Designing a nanobody against a Methylophaga nuclear transport factor 2 family protein

The target was a nuclear transport factor 2 family protein from Methylophaga, or possibly one domain of it. The site lay mainly on helices, with contributions from strands and loops.

Target sequence: MINDIAQFVESWLTAWNQHDLPEIMSHYSDKLEIYSPMLIKLGITATGKLQGKPVIAEYWQQALIKFPDLHFKLSQVTVGVDCLAISYQSVLNLPATEIMFWDTTGQIYKVIACYGVDRENTL

Starting binder, a 115-residue nanobody (VHH): QVQLQESGGGLVQPGGSLRLSCAASGSISRILAMGWYRQPPGKQREWVATILSNGFTLYADSVKGRFAISRDNAKNTVYLQMNDLKPEDTAVYYCNARKLLSESWGQGTQVTVSS

Here is the predicted structure of the unmutated complex.
């Protein structure tokens, strides 16, 4: 179980905003799976799913390389049963929400990434 | 295509050490990650360790502190130093190289940890 939501969110944001991939990955289980429409949009997977900590680390490393000025700005945090949702401004000013599920050891094992929809634009 | 050749497997006593090597050849440009997986007897293949193109290393929880992955870029070779080996480390170890949309596998090398 994550022991302190506020501390986790601050650590997570700091790691991303410092582009510290080892610290980013320290929050996640070896069995991590992520779901993101960006995986489909970028042609990385047809399903929008990546599974396994090493493949996901490589994906996030490429994102950090592509966006050297990446800086997430926190919007809102909400908490569910063994999960939380972090809403923030992502790269290119995209609104994003990541729903994160943690296991009994407090590591995140599943992430569902959602992006804002603009009436004039889609993802 | 990337060709991967593993070596260094064998029989070792519990508590012992082995060093696996994986030499890459062929179309080795644009490799994003190289690493090791293992398949224990009667079980599914599981991830062990990875080294990313920028040198960052990642380890499965079951091997942290005991295994170390490294790379010699001049030889296009990745190593897995395995220390404090346990019977549960017995498996066929496979080298893996990953490009953005594809991956390549070696033929595997047997590691047996037996008293």
């Amino acid at each position: 179980m994550i022991n302190d939501i506020a501390q986790f969110v601050e650590s997570w944001l700091t790691a991303w905003n410092q582009h510290d991939l080892p610290e980013i990955m320290s929050h996640y289980s070896d069995k991590l799976e992520i779901y993101s429409p960006m995986l489909i949009k970028l042609g990385i997977t047809a399903t929008g799913k990546l599974q396994g900590k090493p493949v996901i680390a490589e994906y996030w490393q490429q994102a950090l390389i592509k966006f050297p000025d990446l800086h997430f700005k926190l919007s809102q945090v909400t908490v569910g049963v063994d999960c939380l949702a972090i809403s923030y401004q992502s790269v290119l000013n995209l609104p994003a929400t990541e729903i994160m599920f943690w296991d009994t050891t407090g590591q995140i094992y599943k992430v569902i990434a959602c992006y804002g929809v603009d009436r004039e634009n889609t993802l | 295509q990337v060709q991967l050749q593993e070596s260094g497997g064998g029989l070792v006593q519990p508590g012992g050490s082995l060093r696996l090597s994986c030499a890459a050849s062929g179309s080795i440009s644009r490799i994003l990650a190289m690493g090791w997986y293992r398949q224990p007897p009667g079980k599914q293949r599981e991830w062990v360790a990875t080294i990313l193109s920028n040198g960052f290393t990642l380890y499965a929880d079951s091997v942290k502190g005991r295994f170390a992955i490294s790379r010699d870029n001049a030889k296009n070779t990745v190593y897995l130093q395995m220390n404090d080996l346990k019977p549960e480390d017995t498996a066929v170890y496979y080298c893996n190289a990953r490009k953005l949309l594809s991956e390549s596998w070696g033929q595997g090398t047997q590691v047996t940890v037996s008293s």

On the target, the site comprised helical residues L21, P22, M25, K53, P54, V55, A57, E58, Y59, Q61 and Q62, strand residues L50 and Q107, and loop residues D30, I44 and T45. Numbering is sequential along each chain and follows no antibody scheme.

All structures and binding effects described here were computed, and none was measured in a laboratory. Each candidate was built on the best design so far, called the template. The first template was the starting nanobody, which could not be placed reliably on the target.

1. Provided R98K was present in CDR3, the binder's hold on the target was predicted to loosen. Lysine kept the positive charge but gave up arginine's broad guanidinium group. Neither design had a dependable pose, so contacts could not explain the difference. R98 stayed.

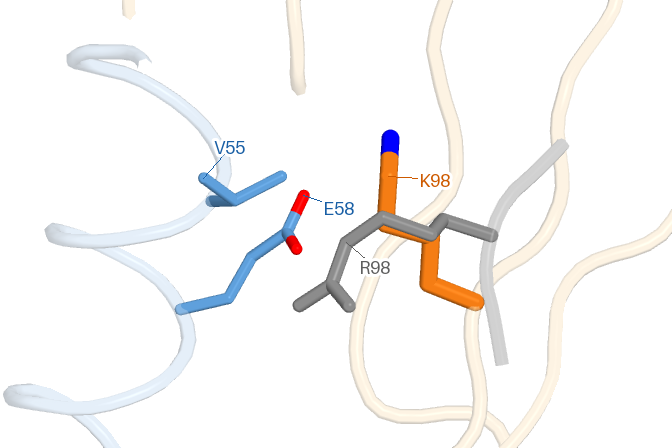
Binder swap R98K, with the old side chain gray, the new one orange, and target V55 and E58 blue. Each close-up shows one of several predicted models, with close polar atoms joined by dashes; the discussion ignores those that don't recur across predictions.

2. It would seem that A33H, in CDR1, left predicted affinity lower. A methyl group became a larger, polar ring, but the binding geometry was uncertain before and after, leaving the cause open. The swap was dropped.

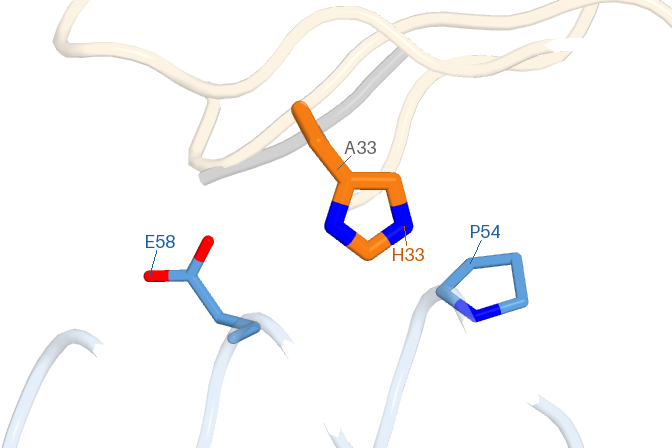
Binder swap A33H with target P54 and E58.

3. Carrying L52M in CDR2, the modelled complex appeared more stable than the template. A well-defined pose emerged, with the methionine lying against target L21, A57, E58 and Q61. Its flexible, unbranched chain may have followed this partly hydrophobic, partly polar surface better than leucine could. This candidate became the template.

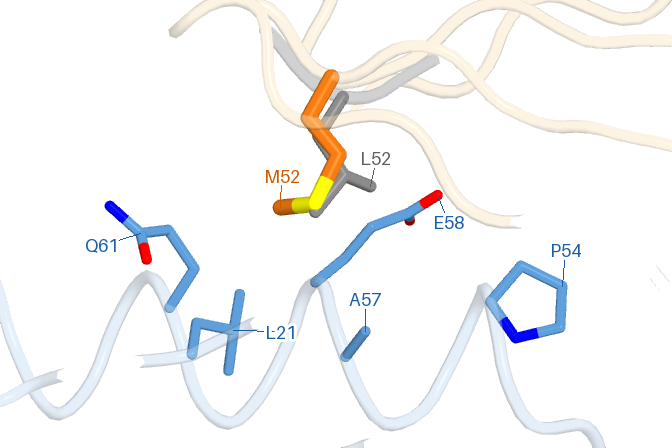
Binder swap L52M with target L21, A57, E58 and Q61.

4. Versus the template, A33L in CDR1 was predicted to bind far worse. Alanine had rested against target E58, whereas with leucine the binder could no longer be placed with confidence. The extra bulk may have been hard to accommodate among the neighbours it had in this template. The swap was set aside.

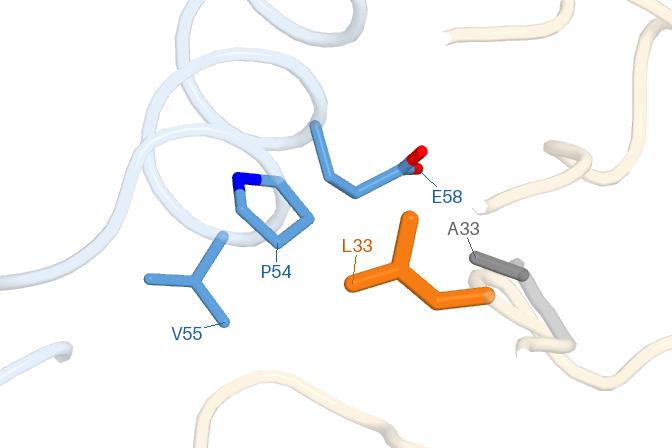
Binder swap A33L with target P54, V55 and E58.

5. M52W/R98D, when placed in the template's CDR2 and CDR3, shifted predicted binding very unfavorably. Binder M52 had touched target L21, A57, E58 and Q61, while binder R98 had lain against target V55 and E58 and formed a salt bridge with the latter. No reliable pose remained. Tryptophan may have been too bulky, and aspartate may have repelled the glutamate, but their effects could not be separated. Neither was kept.

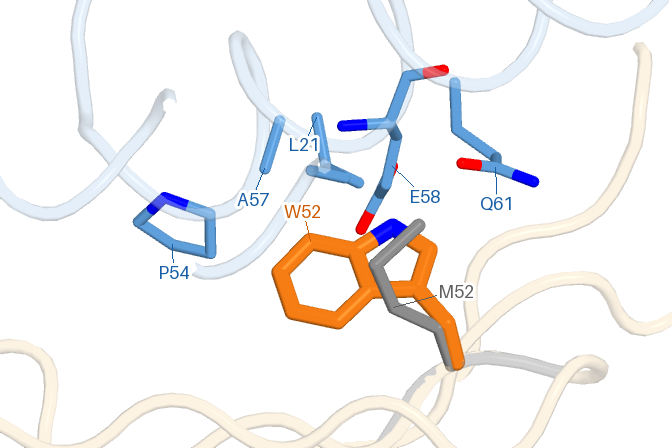
Binder swap M52W, laid onto the earlier design's pose, with target L21, A57, E58 and Q61.

6. With I31L/E103S present, in CDR1 and CDR3 respectively, the binder's hold was expected to loosen. Neither original residue had a persistent contact with the target, yet the pose became uncertain. Direct contacts did not account for the result, and the template stood.

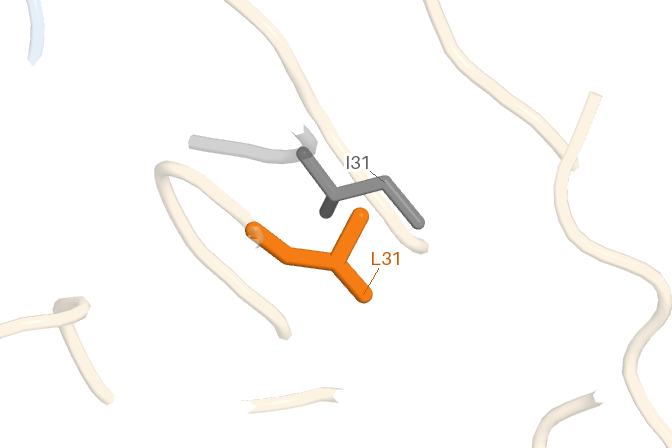
Binder swap I31L, with no target residue near enough to be drawn.

7. It would seem that M52L/N54S, both in CDR2, left computed affinity lower. Leucine still met target E58 and Q61 and the nearby A57, but no longer reached target L21. Serine made a hydrogen bond to target Q61, which asparagine had only grazed. The lost hydrophobic contact may have outweighed the new bond, consistent with the preference for methionine in candidate 3. The pair was discarded.

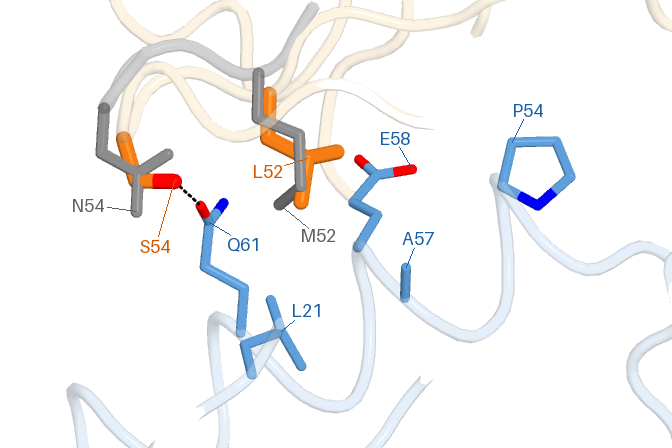
Binder swaps M52L/N54S with target L21, A57, E58 and Q61.

8. Carrying L58S in CDR2, the modelled complex appeared far less stable than the template. Binder L58 had nestled against target M25, and with serine the pose was no longer well defined. A short, polar side chain was probably a poor substitute beside a hydrophobic methionine. Leucine stayed.

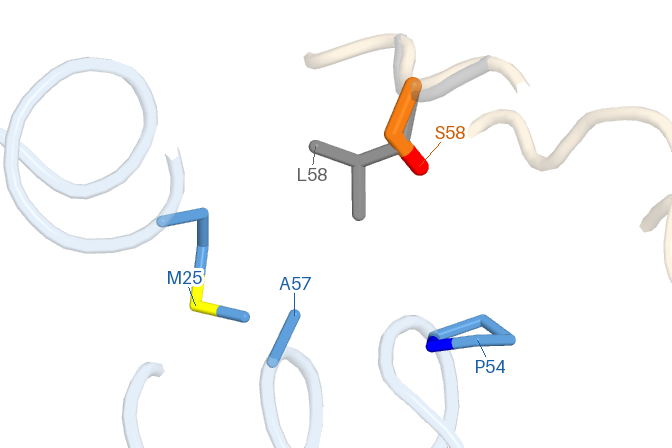
Binder swap L58S, laid onto the earlier design's pose, with target M25, P54 and A57.

9. Versus the template, F56I in CDR2 was predicted to bind far better. Isoleucine touched target L21 and P22, just as phenylalanine had, while binder M52 lost its contact with target A57. No new partner explained the gain, which suggested that a compact, branched side chain fitted this hydrophobic patch better than a flat ring. The candidate became the template.

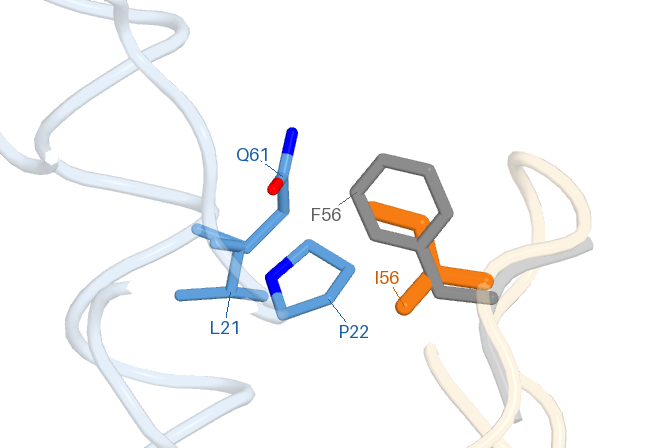
Binder swap F56I with target L21, P22 and Q61.

10. R98H, when placed in the template's CDR3, shifted predicted binding sharply for the worse. Histidine still lay against target V55 and E58, but the salt bridge to E58 gave way to a hydrogen bond. Added contacts, from binder M52 to target A57 and from binder L100 to target I44, did not compensate. Histidine is shorter than arginine and usually neutral, so it may have complemented this acidic spot less well. R98 stayed.

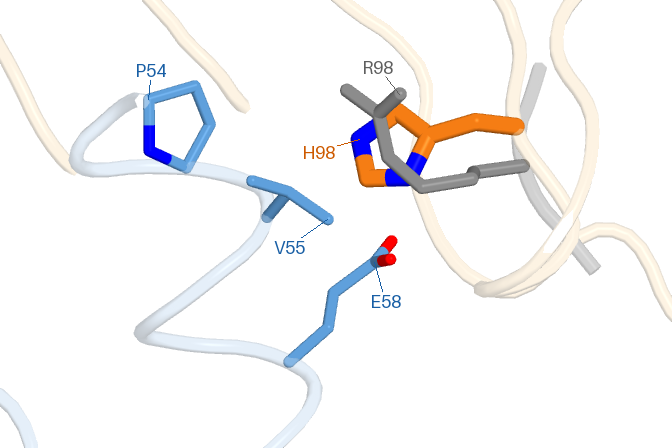
Binder swap R98H with target P54, V55 and E58.

11. Provided L32N/A33L was present in CDR1, the binder's hold was predicted to tighten. Binder L32 had touched target Q62, whereas asparagine sat against target E58 and hydrogen-bonded to it. Binder L33 met that glutamate as alanine had. Elsewhere, the backbone of binder L100 gained a hydrogen bond to target E58, while binder M52 and R98 lost their packing against it. A33L alone had fared very badly in candidate 4, so its effect seemed to depend on context, perhaps on N32 or on the I56 acquired since. Neither swap could be credited separately, and both entered the template.

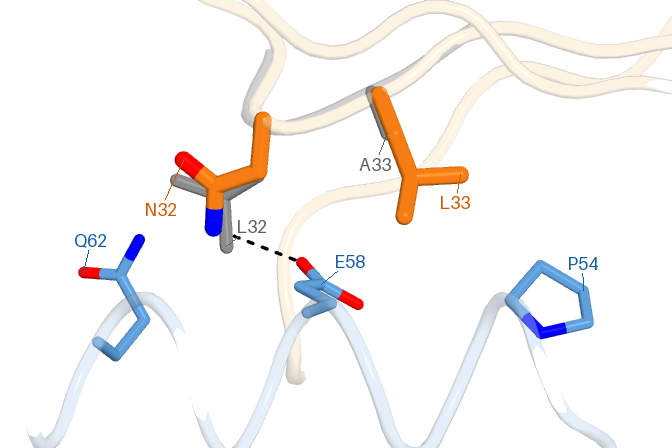
Binder swaps L32N/A33L with target P54, E58 and Q62.

12. It would seem that R98Y left predicted affinity lower. Tyrosine preserved the contact with target V55 but could form no salt bridge with target E58, and the backbone hydrogen bond from binder L100 also vanished. Binder L33 picked up target P54 and V55, and binder M52 regained target E58. That packing apparently fell short of replacing the polar interactions, and the swap was dropped.

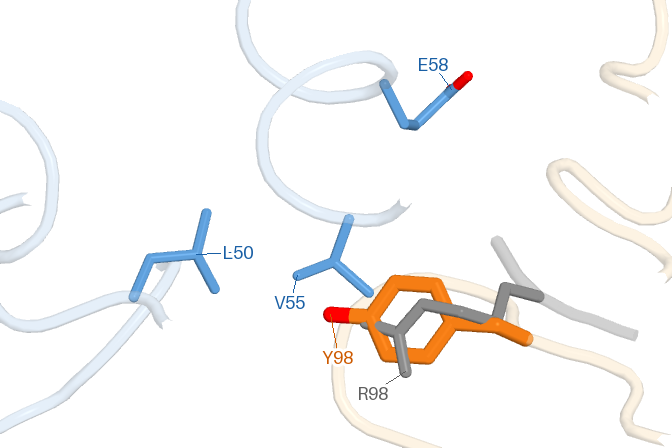
Binder swap R98Y with target L50, V55 and E58.

13. Carrying I56F in CDR2, the modelled complex appeared far less stable than the template. Either side chain touched target L21 and P22. This reversal showed that the predicted preference for isoleucine had survived the changes in CDR1, and again pointed to shape as the likely reason. I56 stayed.

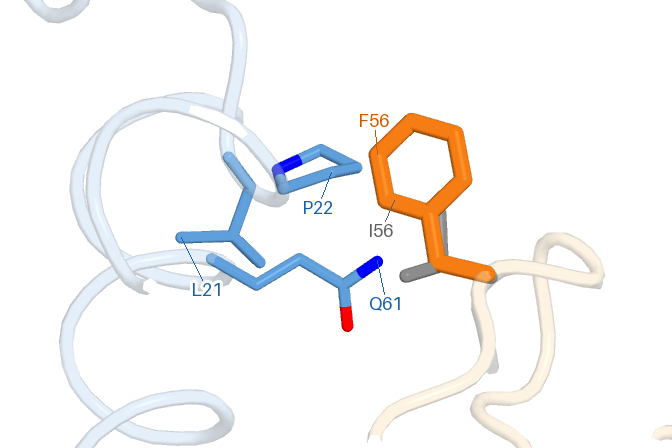
Binder swap I56F with target L21, P22 and Q61.

14. Versus the template, L100G in CDR3 was predicted to bind about equally well. Leucine had leaned on target E58 and hydrogen-bonded to it through the backbone. Glycine made no lasting contact, and binder R98 lost its salt bridge too. Added contacts from binder L33 to target P54 and V55, and from binder M52 to target E58, may have offset these losses. The template kept L100.

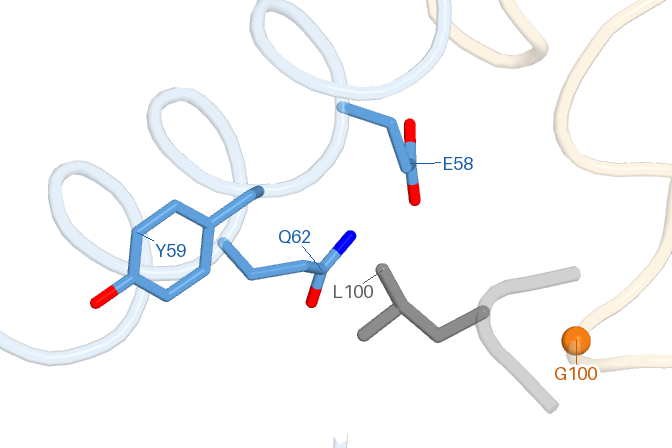
Binder swap L100G with target E58, Y59 and Q62.

15. L100F, when placed in the template, left predicted binding about where it was. Phenylalanine retained the packing and backbone hydrogen bond at target E58 and also reached target Q62. With glycine and phenylalanine both tolerated, side-chain size seemed to matter little here. The template was unchanged.

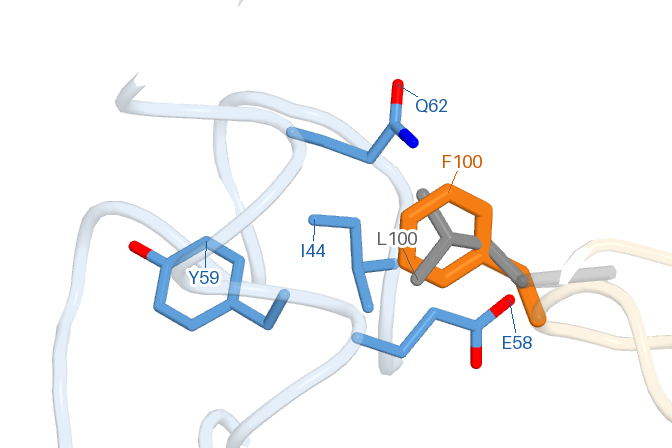
Binder swap L100F with target I44, E58, Y59 and Q62.

16. With Y59F/L101S present, in CDR2 and CDR3 respectively, the binder's hold was expected to loosen. Binder position 59 only brushed target D30 in either form, but serine gave up the contact between binder L101 and target I44. Target E58 also lost its salt bridge with binder R98 and its hydrogen bond with the backbone of binder L100. Removing a hydrophobic support may have unsettled CDR3, although Y59F could not be excluded as a cause. Neither swap was kept.

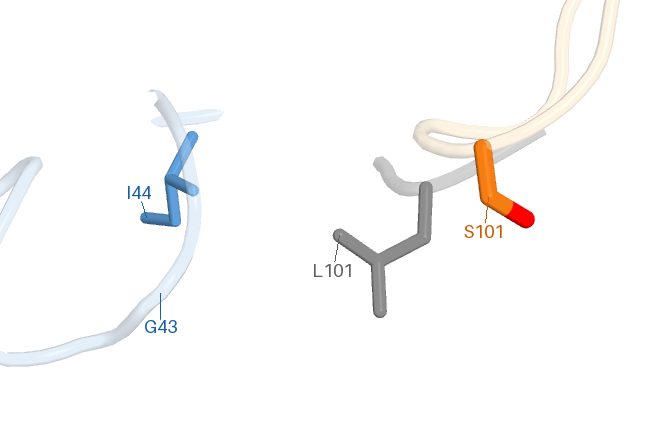
Binder swap L101S with target G43 and I44.

17. It would seem that R98I left computed affinity much lower. Isoleucine only skimmed target V55 and offered no salt bridge to target E58, and the backbone hydrogen bond from binder L100 disappeared. As with tyrosine, binder L33 gained target P54 and V55, and binder M52 gained target E58. A short, neutral side chain probably lacked both the reach and the charge that suited this position. R98 stayed.

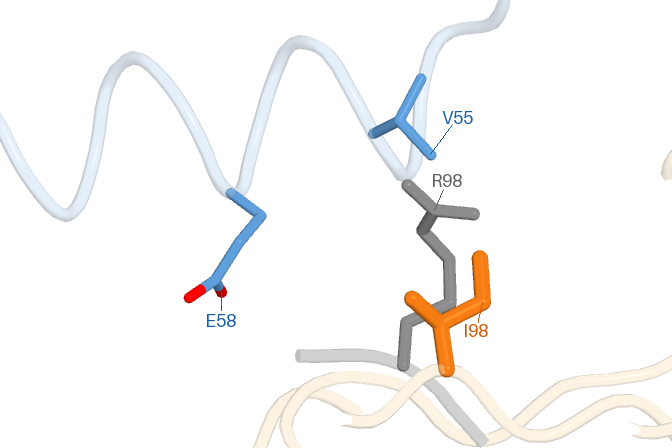
Binder swap R98I with target V55 and E58.

18. Carrying S102D in CDR3, the modelled complex appeared more stable than the template. Neither serine nor aspartate made a sustained contact with the target, and binder R98 lost its salt bridge to target E58. The contacts therefore did not explain the gain, and they suggested that arginine's value went beyond that bridge. This candidate became the template.

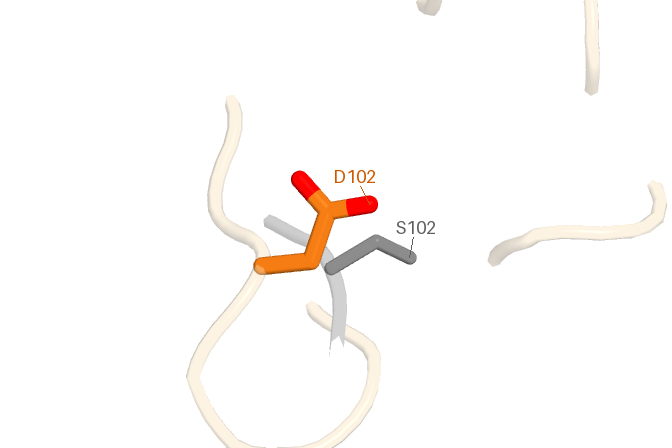
Binder swap S102D, with no target residue near enough to be drawn.

Candidate 18 was the best design overall, differing from the start by L32N/A33L/L52M/F56I/S102D. It was predicted to bind far better than the starting nanobody, and its interface was modelled with confidence.

Final sequence: QVQLQESGGGLVQPGGSLRLSCAASGSISRINLMGWYRQPPGKQREWVATIMSNGITLYADSVKGRFAISRDNAKNTVYLQMNDLKPEDTAVYYCNARKLLDESWGQGTQVTVSS

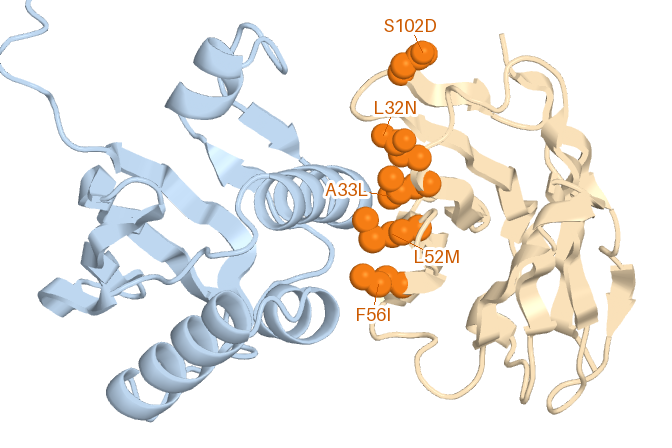
The whole final complex, with the target pale blue, the binder pale orange, and side chains that differ from the start as orange spheres.

The predictions favored a CDR2 with aliphatic or flexible hydrophobic side chains: binder M52 against target L21 and Q61, binder I56 against target L21 and P22, and binder L58 against target M25. The framework also took part, although it was never varied. Binder W47 lay against target D30, K53 and P54, while binder D61 hydrogen-bonded to target Q107 and made a backbone hydrogen bond with target D30, despite their like charges.

Around target E58, the favored arrangement mixed hydrogen bonding with hydrophobic cover. Binder N32 bonded to the glutamate, and binder L33, which arrived with it, touched target P54 and E58. In CDR3, binder R98 rested on target V55 and outperformed every replacement tried, and binder L101 ended beside target L50. Binder L100 met target I44, E58 and Y59 but had tolerated very different side chains, whereas aspartate was preferred at binder position 102 without any steady contact.

On the binder, the predictions argued against phenylalanine at 56, serine at 58, enlarging position 33 on its own, and replacing R98, even with lysine. Paired swaps also cast doubt on tryptophan at 52 and serine at 101. What they favored was well-fitted, nonaromatic packing over target L21, P22 and M25, with hydrogen-bond donors and a long, positively charged arginine near target E58.